# Mutating a minibinder against a Paenibacillus MarR regulator

The target is a MarR-family DNA-binding transcriptional regulator from Paenibacillus, or one domain of it. Its site is a mostly helical surface of leucines and phenylalanines bordered by charged residues, facing two helices of a 64-residue minibinder.

Target sequence: MQGDRGEGHPLGRLILELRRLERNPRHYGGIGPLTPTEIHTIDAIGREEGILMSELAARLGITKGAASQMIGRLEAKALVRRTPHPGDSRSVIVSLEEQGKVAHKAHEELHRSFYNHLRSELGAEGIRTFEEGVEKFIAFLRK

Starting binder: MSERERELRQAIRTLILLIRAYSSFIRDNPGTLSPEQIEELRENERILSRALRTVRRILEEMQQ

Co-folded model of the target and the binder:
Amino acid sequence: MQGDRGEGHPLGRLILELRRLERNPRHYGGIGPLTPTEIHTIDAIGREEGILMSELAARLGITKGAASQMIGRLEAKALVRRTPHPGDSRSVIVSLEEQGKVAHKAHEELHRSFYNHLRSELGAEGIRTFEEGVEKFIAFLRK
Amino acid sequence: MSERERELRQAIRTLILLIRAYSSFIRDNPGTLSPEQIEELRENERILSRALRTVRRILEEMQQ
Repeated sequence: MQGDRGEGHPLGRLILELRRLERNPRHYGGIGPLTPTEIHTIDAIGREEGILMSELAARLGITKGAASQMIGRLEAKALVRRTPHPGDSRSVIVSLEEQGKVAHKAHEELHRSFYNHLRSELGAEGIRTFEEGVEKFIAFLRK
Repeated sequence: MSERERELRQAIRTLILLIRAYSSFIRDNPGTLSPEQIEELRENERILSRALRTVRRILEEMQQ
């Protein structure tokens, strides 16, 4: 896993930004169709133990209410589940269902393989320069 | 040159590099990519190609 926050890998963010402009749903590991926002949300939840709804909202840069609505849609697709926090019944944990884990793994693994290919072609210094260029282009797209 | 023009030129370089990298990745991994994976990579290449055409057009219009 390359990103340690909801921002994720710059290349992945660029592809999702471009797909959002075109609103093109896709299948991931045979799961779908999923919008760019839906697969991004699945990635932000991650495969492990799950995440607090409040932390998910922070990673996505949205309100807790908006995150709850989005999770409701993914729950209806059987891709995620909500459970009460065992230590605080007012807190909600969001985790991936089995099909959500399949979609996440498929999306993450192909991206990682492609990025390793790119890194091998550019070398350590070249990849850093590339990442700076991608960040600037993402910023340009959001103007 | 203007800041906006510099941004567009940088975007063009990044897009060309990415498009070439997707093409070479598919070419260099013929036995390891499923048809589904190849299609996902080609779709990413296509969306980058469309973005490149748009950025080039904007830059050309700025230079007139």

All structures and mutation effects here are computed predictions, not measurements.

## Valine in place of Tyr22

Binder Tyr22, in the first helix, rests against target Phe114. Under this mutation, predicted affinity goes down, so the starting design remains the current lead.

Valine still meets Phe114, but binder Ala51 loses target Leu18. Tyrosine's particular shape or chemistry may seat the binder better.

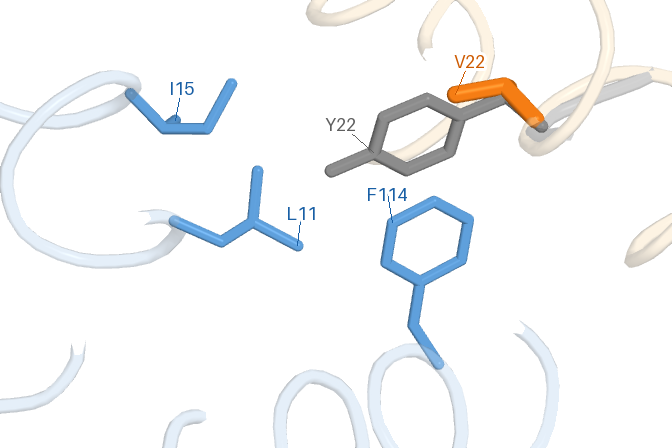
Valine in place of Tyr22 near target Leu11, Ile15 and Phe114, with the old side chain gray, the new orange and target residues blue. Only one of the repeated predictions is pictured each time, with dashes for its possible hydrogen bonds; the text counts only contacts that most of the models share.

## Aspartate in place of Glu43, tyrosine in place of Asn44

In the binder's second helix, Glu43 forms a salt bridge with target Arg26, and Asn44 touches target Ile15. Should both mutations be made, recognition is predicted to deteriorate sharply, so they are dropped.

No reliable pose emerges. Tyrosine may crowd the interface, but its effect is not isolated.

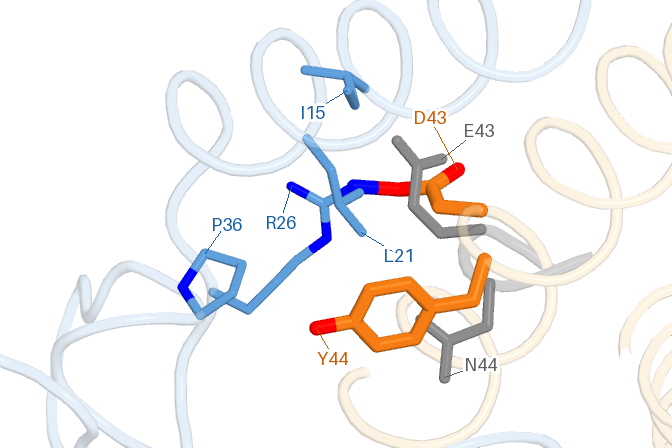
Aspartate and tyrosine at binder positions 43 and 44, with target Ile15 and Arg26.

## Phenylalanine in place of Leu41

Binder Leu41, in the second helix, lies against target Leu110. What phenylalanine does to modelled binding is weaken it, and leucine stays.

The binder's placement becomes uncertain. A rigid ring may fit this spot poorly despite being hydrophobic.

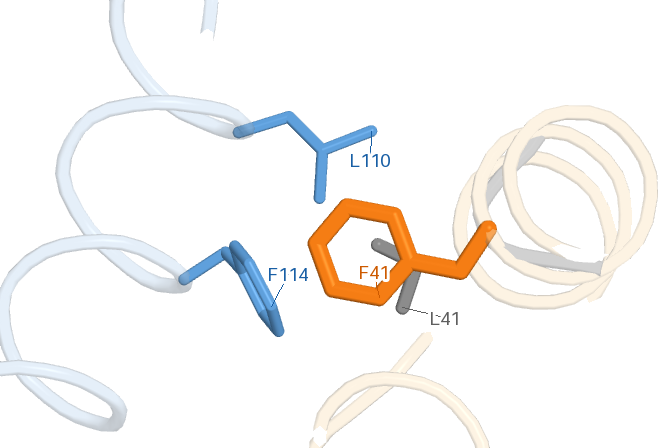
Phenylalanine in place of Leu41, with target Leu110 and Phe114.

## Histidine in place of Ala51

Binder Ala51, in the second helix, touches target Leu18. Predicted affinity after the mutation: improved. This design becomes the current lead.

Histidine keeps that contact, while binder Leu18 gains target Phe114 and binder Glu40 gains target Arg26. The larger side chain plausibly fills space that alanine leaves open.

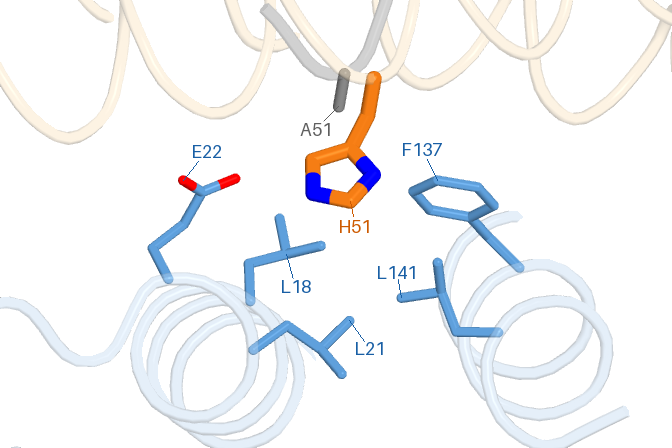
Histidine in place of Ala51, with target Leu18, Glu22 and Phe137.

## Isoleucine in place of Thr14, threonine in place of Ser24

In the binder's first helix, Thr14 touches target Phe130 and Val134, and Ser24 hydrogen-bonds to target His117 and Glu121. Given both mutations, the design is expected to roughly equal the current lead, which is retained.

Ile14 meets target Phe130, Gly133 and Phe137, and Thr24, still bearing a hydroxyl, preserves the hydrogen bonds. Contacts gained and lost elsewhere may cancel out.

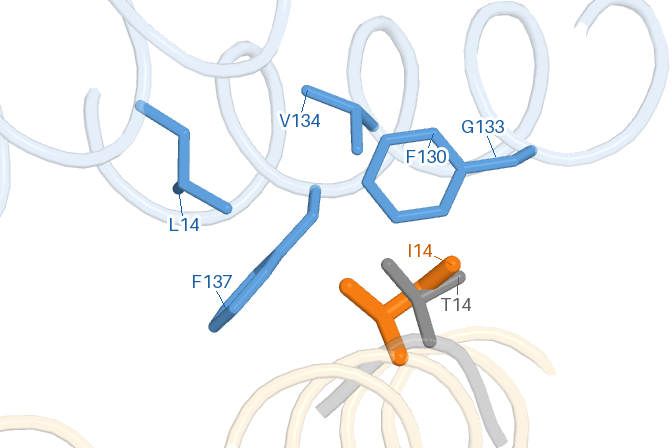
Isoleucine in place of Thr14, with target Phe130, Gly133, Val134 and Phe137.

## Isoleucine in place of Glu43, phenylalanine in place of Ile58

Binder Glu43 pairs with target Arg26 and hydrogen-bonds to target Asn24; binder Ile58, late in the second helix, grazes target Phe140. Under these mutations, predicted affinity goes down steeply, and neither is kept.

The complex cannot be modelled with confidence. Isoleucine cannot form the salt bridge, though bulk at 58 could also contribute.

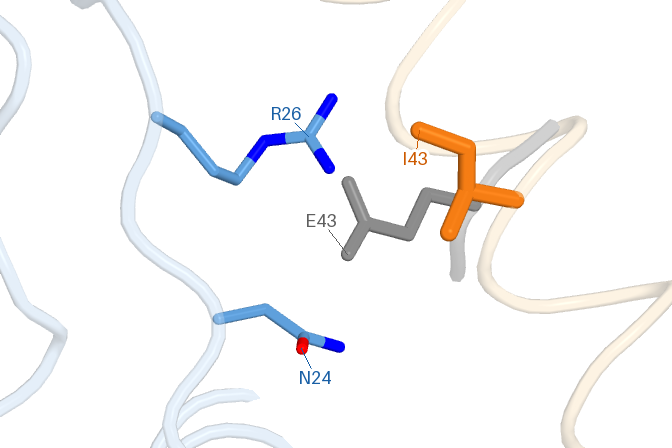
Isoleucine in place of Glu43, overlaid on the earlier pose, with target Asn24 and Arg26.

## Aspartate in place of both Glu7 and Glu43

Binder Glu7, early in the first helix, has no stable contact in the current lead; Glu43 engages target Asn24 and Arg26. Should both be shortened, recognition is predicted to improve. Both mutations carry forward.

Asp7 forms a salt bridge with target Lys136, which binder Gln10 now also touches. Asp43 keeps Arg26 but loses Asn24. The new charge pair may explain the gain, though neither mutation is tested alone.

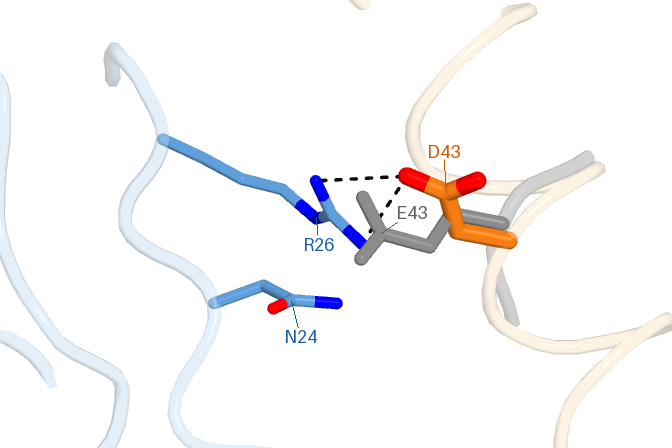
Aspartate in place of Glu43, with target Asn24 and Arg26.

## Leucine in place of Ile47, arginine in place of Thr54

In the binder's second helix, Ile47 sits against target Leu18 and Glu22, while Thr54 has no consistent partner. What this pair does to predicted binding is weaken it greatly, and it is discarded.

No dependable pose is available to show which mutation is responsible.

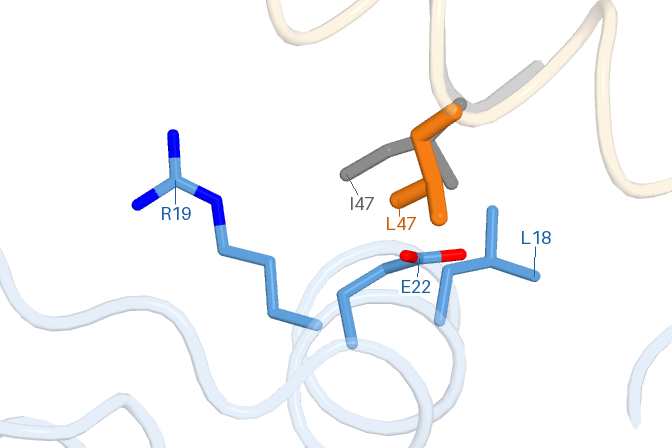
Leucine in place of Ile47, overlaid on the earlier pose, with target Leu18, Arg19 and Glu22.

## Leucine in place of Ile47 alone

Only binder Ile47, beside target Leu18 and Glu22, changes here. Predicted affinity afterward: greatly reduced. Isoleucine stays.

The pose is again unresolved, so leucine suffices for a large loss without Arg54. Since leucine and isoleucine are the same size, branching probably matters here.

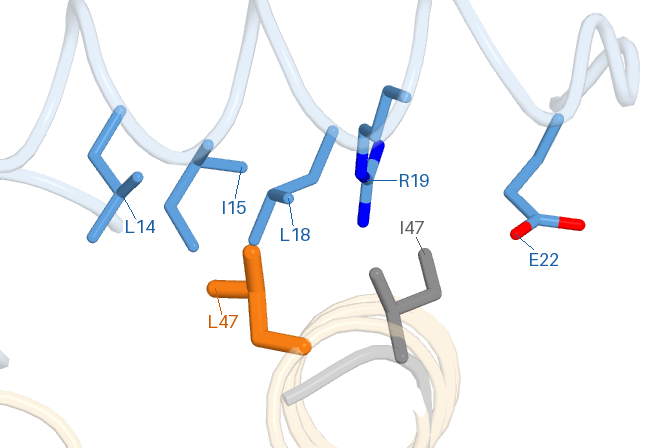
Leucine in place of Ile47, overlaid on the earlier pose, with target Ile15, Leu18, Arg19 and Glu22.

## Asparagine in place of Gln10, phenylalanine in place of Tyr22

Binder Gln10 touches target Gly133 and Lys136; binder Tyr22 meets target Phe114. Given these first-helix mutations, the design is expected to fall far short of the current lead and is set aside.

Its docking is uncertain. Shorter reach at 10 or the missing hydroxyl at 22 could be responsible.

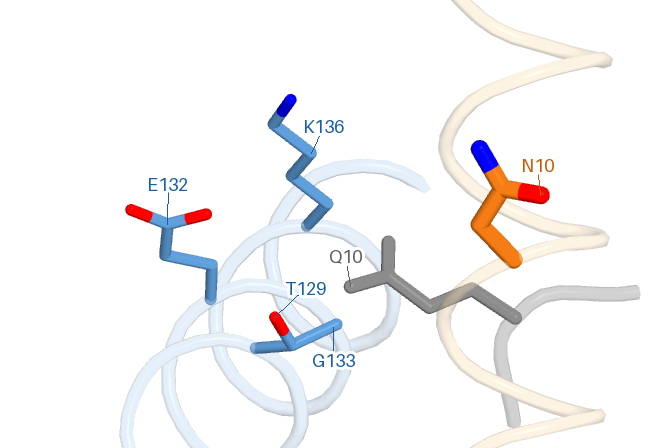
Asparagine in place of Gln10, with target Gly133 and Lys136.

## Tryptophan in place of Leu15, histidine in place of Leu33

Binder Leu15, in the first helix, contacts target Phe137; Leu33, in the binder's loop, brushes target Leu110. Under these mutations, computed affinity goes down sharply, and both leucines stay.

Trp15 reaches target Leu14 and Leu18 as well as Phe137, His33 remains peripheral, and binder Thr14 loses target Val134. These contacts do not explain so large a drop.

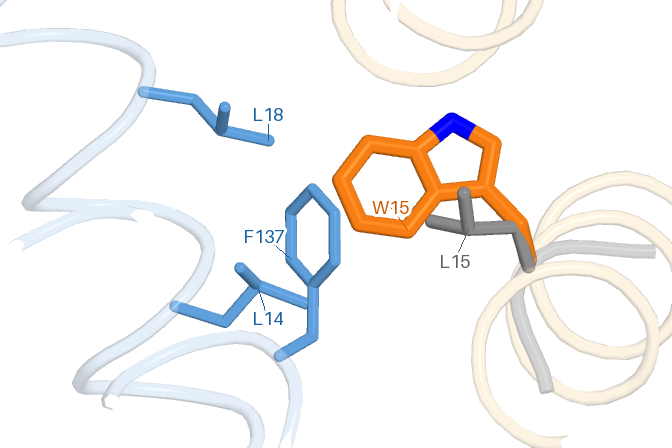
Tryptophan in place of Leu15, with target Leu14, Leu18 and Phe137.

## Asparagine in place of Asp7, lysine in place of Leu8

Binder Asp7 pairs with target Lys136, and binder Leu8 covers target Phe140. Should both be replaced, recognition is predicted to deteriorate severely, so the current lead stands.

No trustworthy arrangement results. Losing a negative charge and adding a positive one plausibly suits this lysine-bearing target helix poorly.

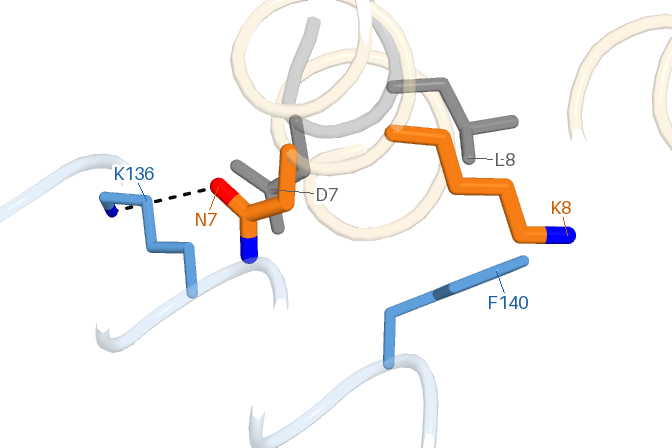
Asparagine and lysine at binder positions 7 and 8, with target Lys136 and Phe140.

## Methionine in place of Leu18, isoleucine in place of Leu33

Binder Leu18, in the first helix, nestles among target Leu11, Phe114 and Phe130; binder Leu33 skims target Leu110. What these mutations do to modelled binding is weaken it greatly, and neither is adopted.

The new contacts are uncertain. Methionine may be too long, or the loop may be disturbed.

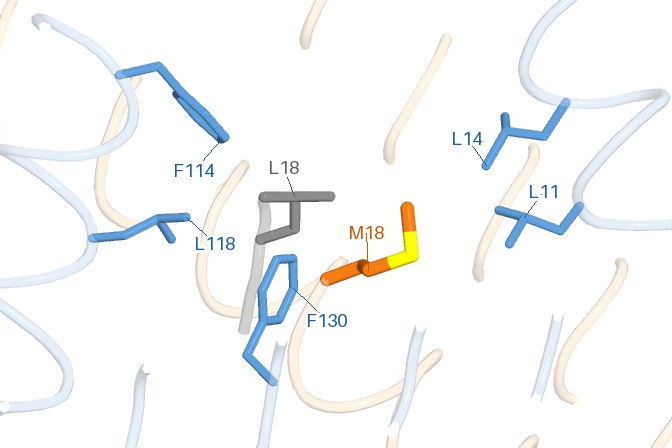
Methionine in place of binder Leu18, with target Leu11, Phe114 and Phe130.

## Histidine in place of Leu15, proline in place of Ala21

Binder Leu15 and Ala21 touch target Phe137 and Phe114, respectively. Predicted affinity after both mutations: much reduced. The current lead is unchanged.

The binder finds no convincing position. Proline may distort the first helix, and histidine brings polarity to a hydrophobic contact.

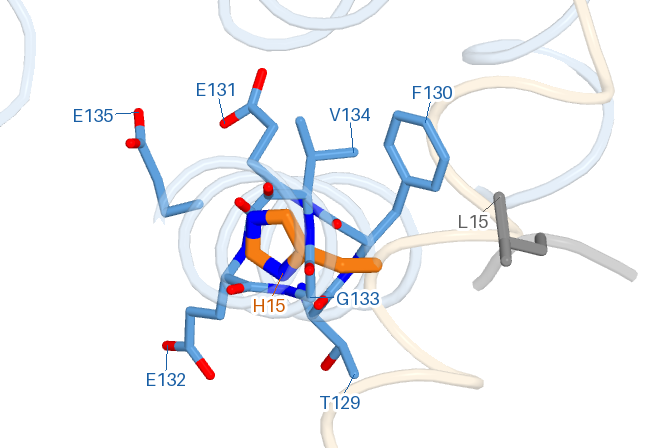
Histidine in place of Leu15, overlaid on the earlier pose, with target Phe130, Gly133 and Val134.

## Histidine in place of Phe25, phenylalanine in place of His51

Binder Phe25 lies against target Ser113, Phe114 and His117; binder His51 meets target Leu18 and Phe137. Given this swap, the design is expected to fall far below the current lead in binding and is dropped.

The pose is unreliable. Position 25 may need a nonpolar ring, or 51 may favor histidine's shape and polarity.

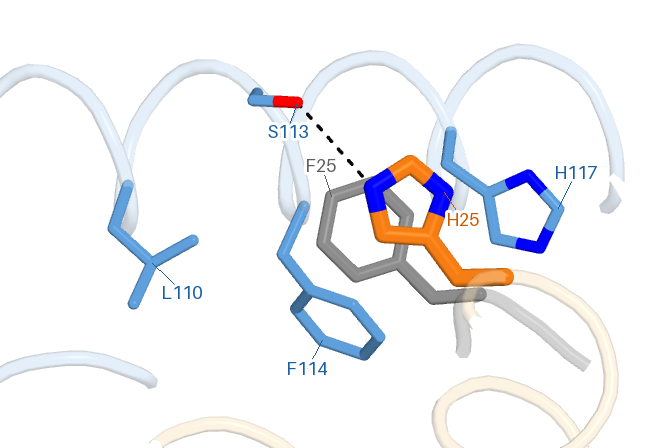
Histidine in place of Phe25, with target Ser113, Phe114 and His117.

## Phenylalanine in place of Leu15, glutamine in place of Asp28

Binder Leu15 contacts target Phe137, while binder Asp28 sits near the like charge of target Glu121. Under these mutations, predicted affinity goes far down, and neither is kept.

No clear pose emerges. Crowding at 15 may outweigh any relief of repulsion.

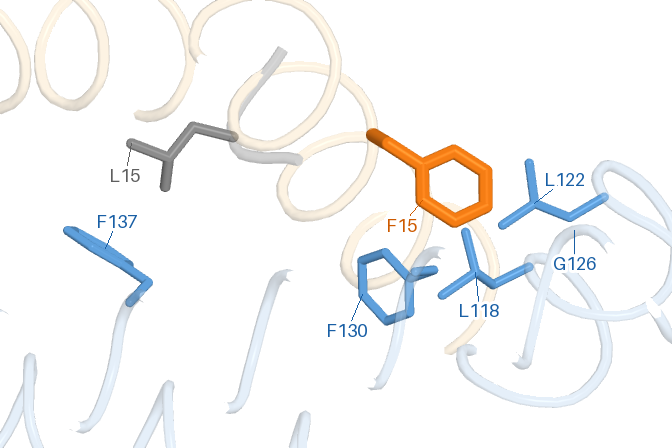
Phenylalanine in place of Leu15, overlaid on the earlier pose, with target Phe130 and Phe137.

## Valine in place of Leu18, alanine in place of Ile58

Binder Leu18 touches target Leu11, Phe114 and Phe130; binder Ile58 now rests on target Phe140. Should both be made smaller, recognition is predicted to improve. This design becomes the current lead.

Both positions keep their partners. Binder Asp43 gains a salt bridge to target Arg19, and binder Leu48 and Thr54 reach target Ile15 and Phe140, respectively, while binder Ile47 and Arg50 lose target Glu22. Smaller side chains may let the helices settle differently, though neither mutation can be credited alone.

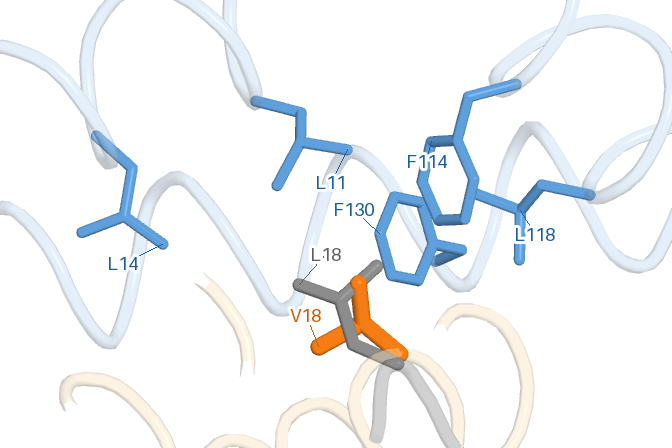
Valine in place of binder Leu18, with target Leu11, Phe114 and Phe130.

## The resulting binder

The best design carries Asp7, Val18, Asp43, His51 and Ala58, and is predicted to bind far better than the start.

Final sequence: MSERERDLRQAIRTLILVIRAYSSFIRDNPGTLSPEQIEELRDNERILSRHLRTVRRALEEMQQ

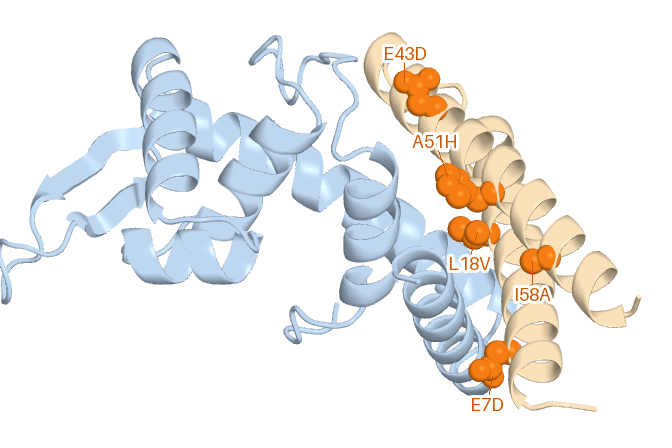
The final complex, with the target pale blue, the binder pale orange and side chains that differ from the start as orange spheres.

## What this target wants

The predictions favor a closely fitted hydrophobic center. On the binder's first helix, aliphatic Leu8, Leu15 and Val18 and aromatic Tyr22 and Phe25 cover the target's phenylalanines. On the second, Leu41 meets target Leu110, while branched Ile47 and the ring of His51 meet target Leu18. Compact residues at binder positions 18 and 58 are favored together, as are aspartates at 7 and 43, facing target Lys136, Arg19 and Arg26.

In the binder, the predictions disfavor valine at 22, phenylalanine at 41 and especially leucine at 47. Less directly, paired mutations argue against rings at 15, proline at 21, tyrosine at 44 and removing the negative charge at 7 or 43.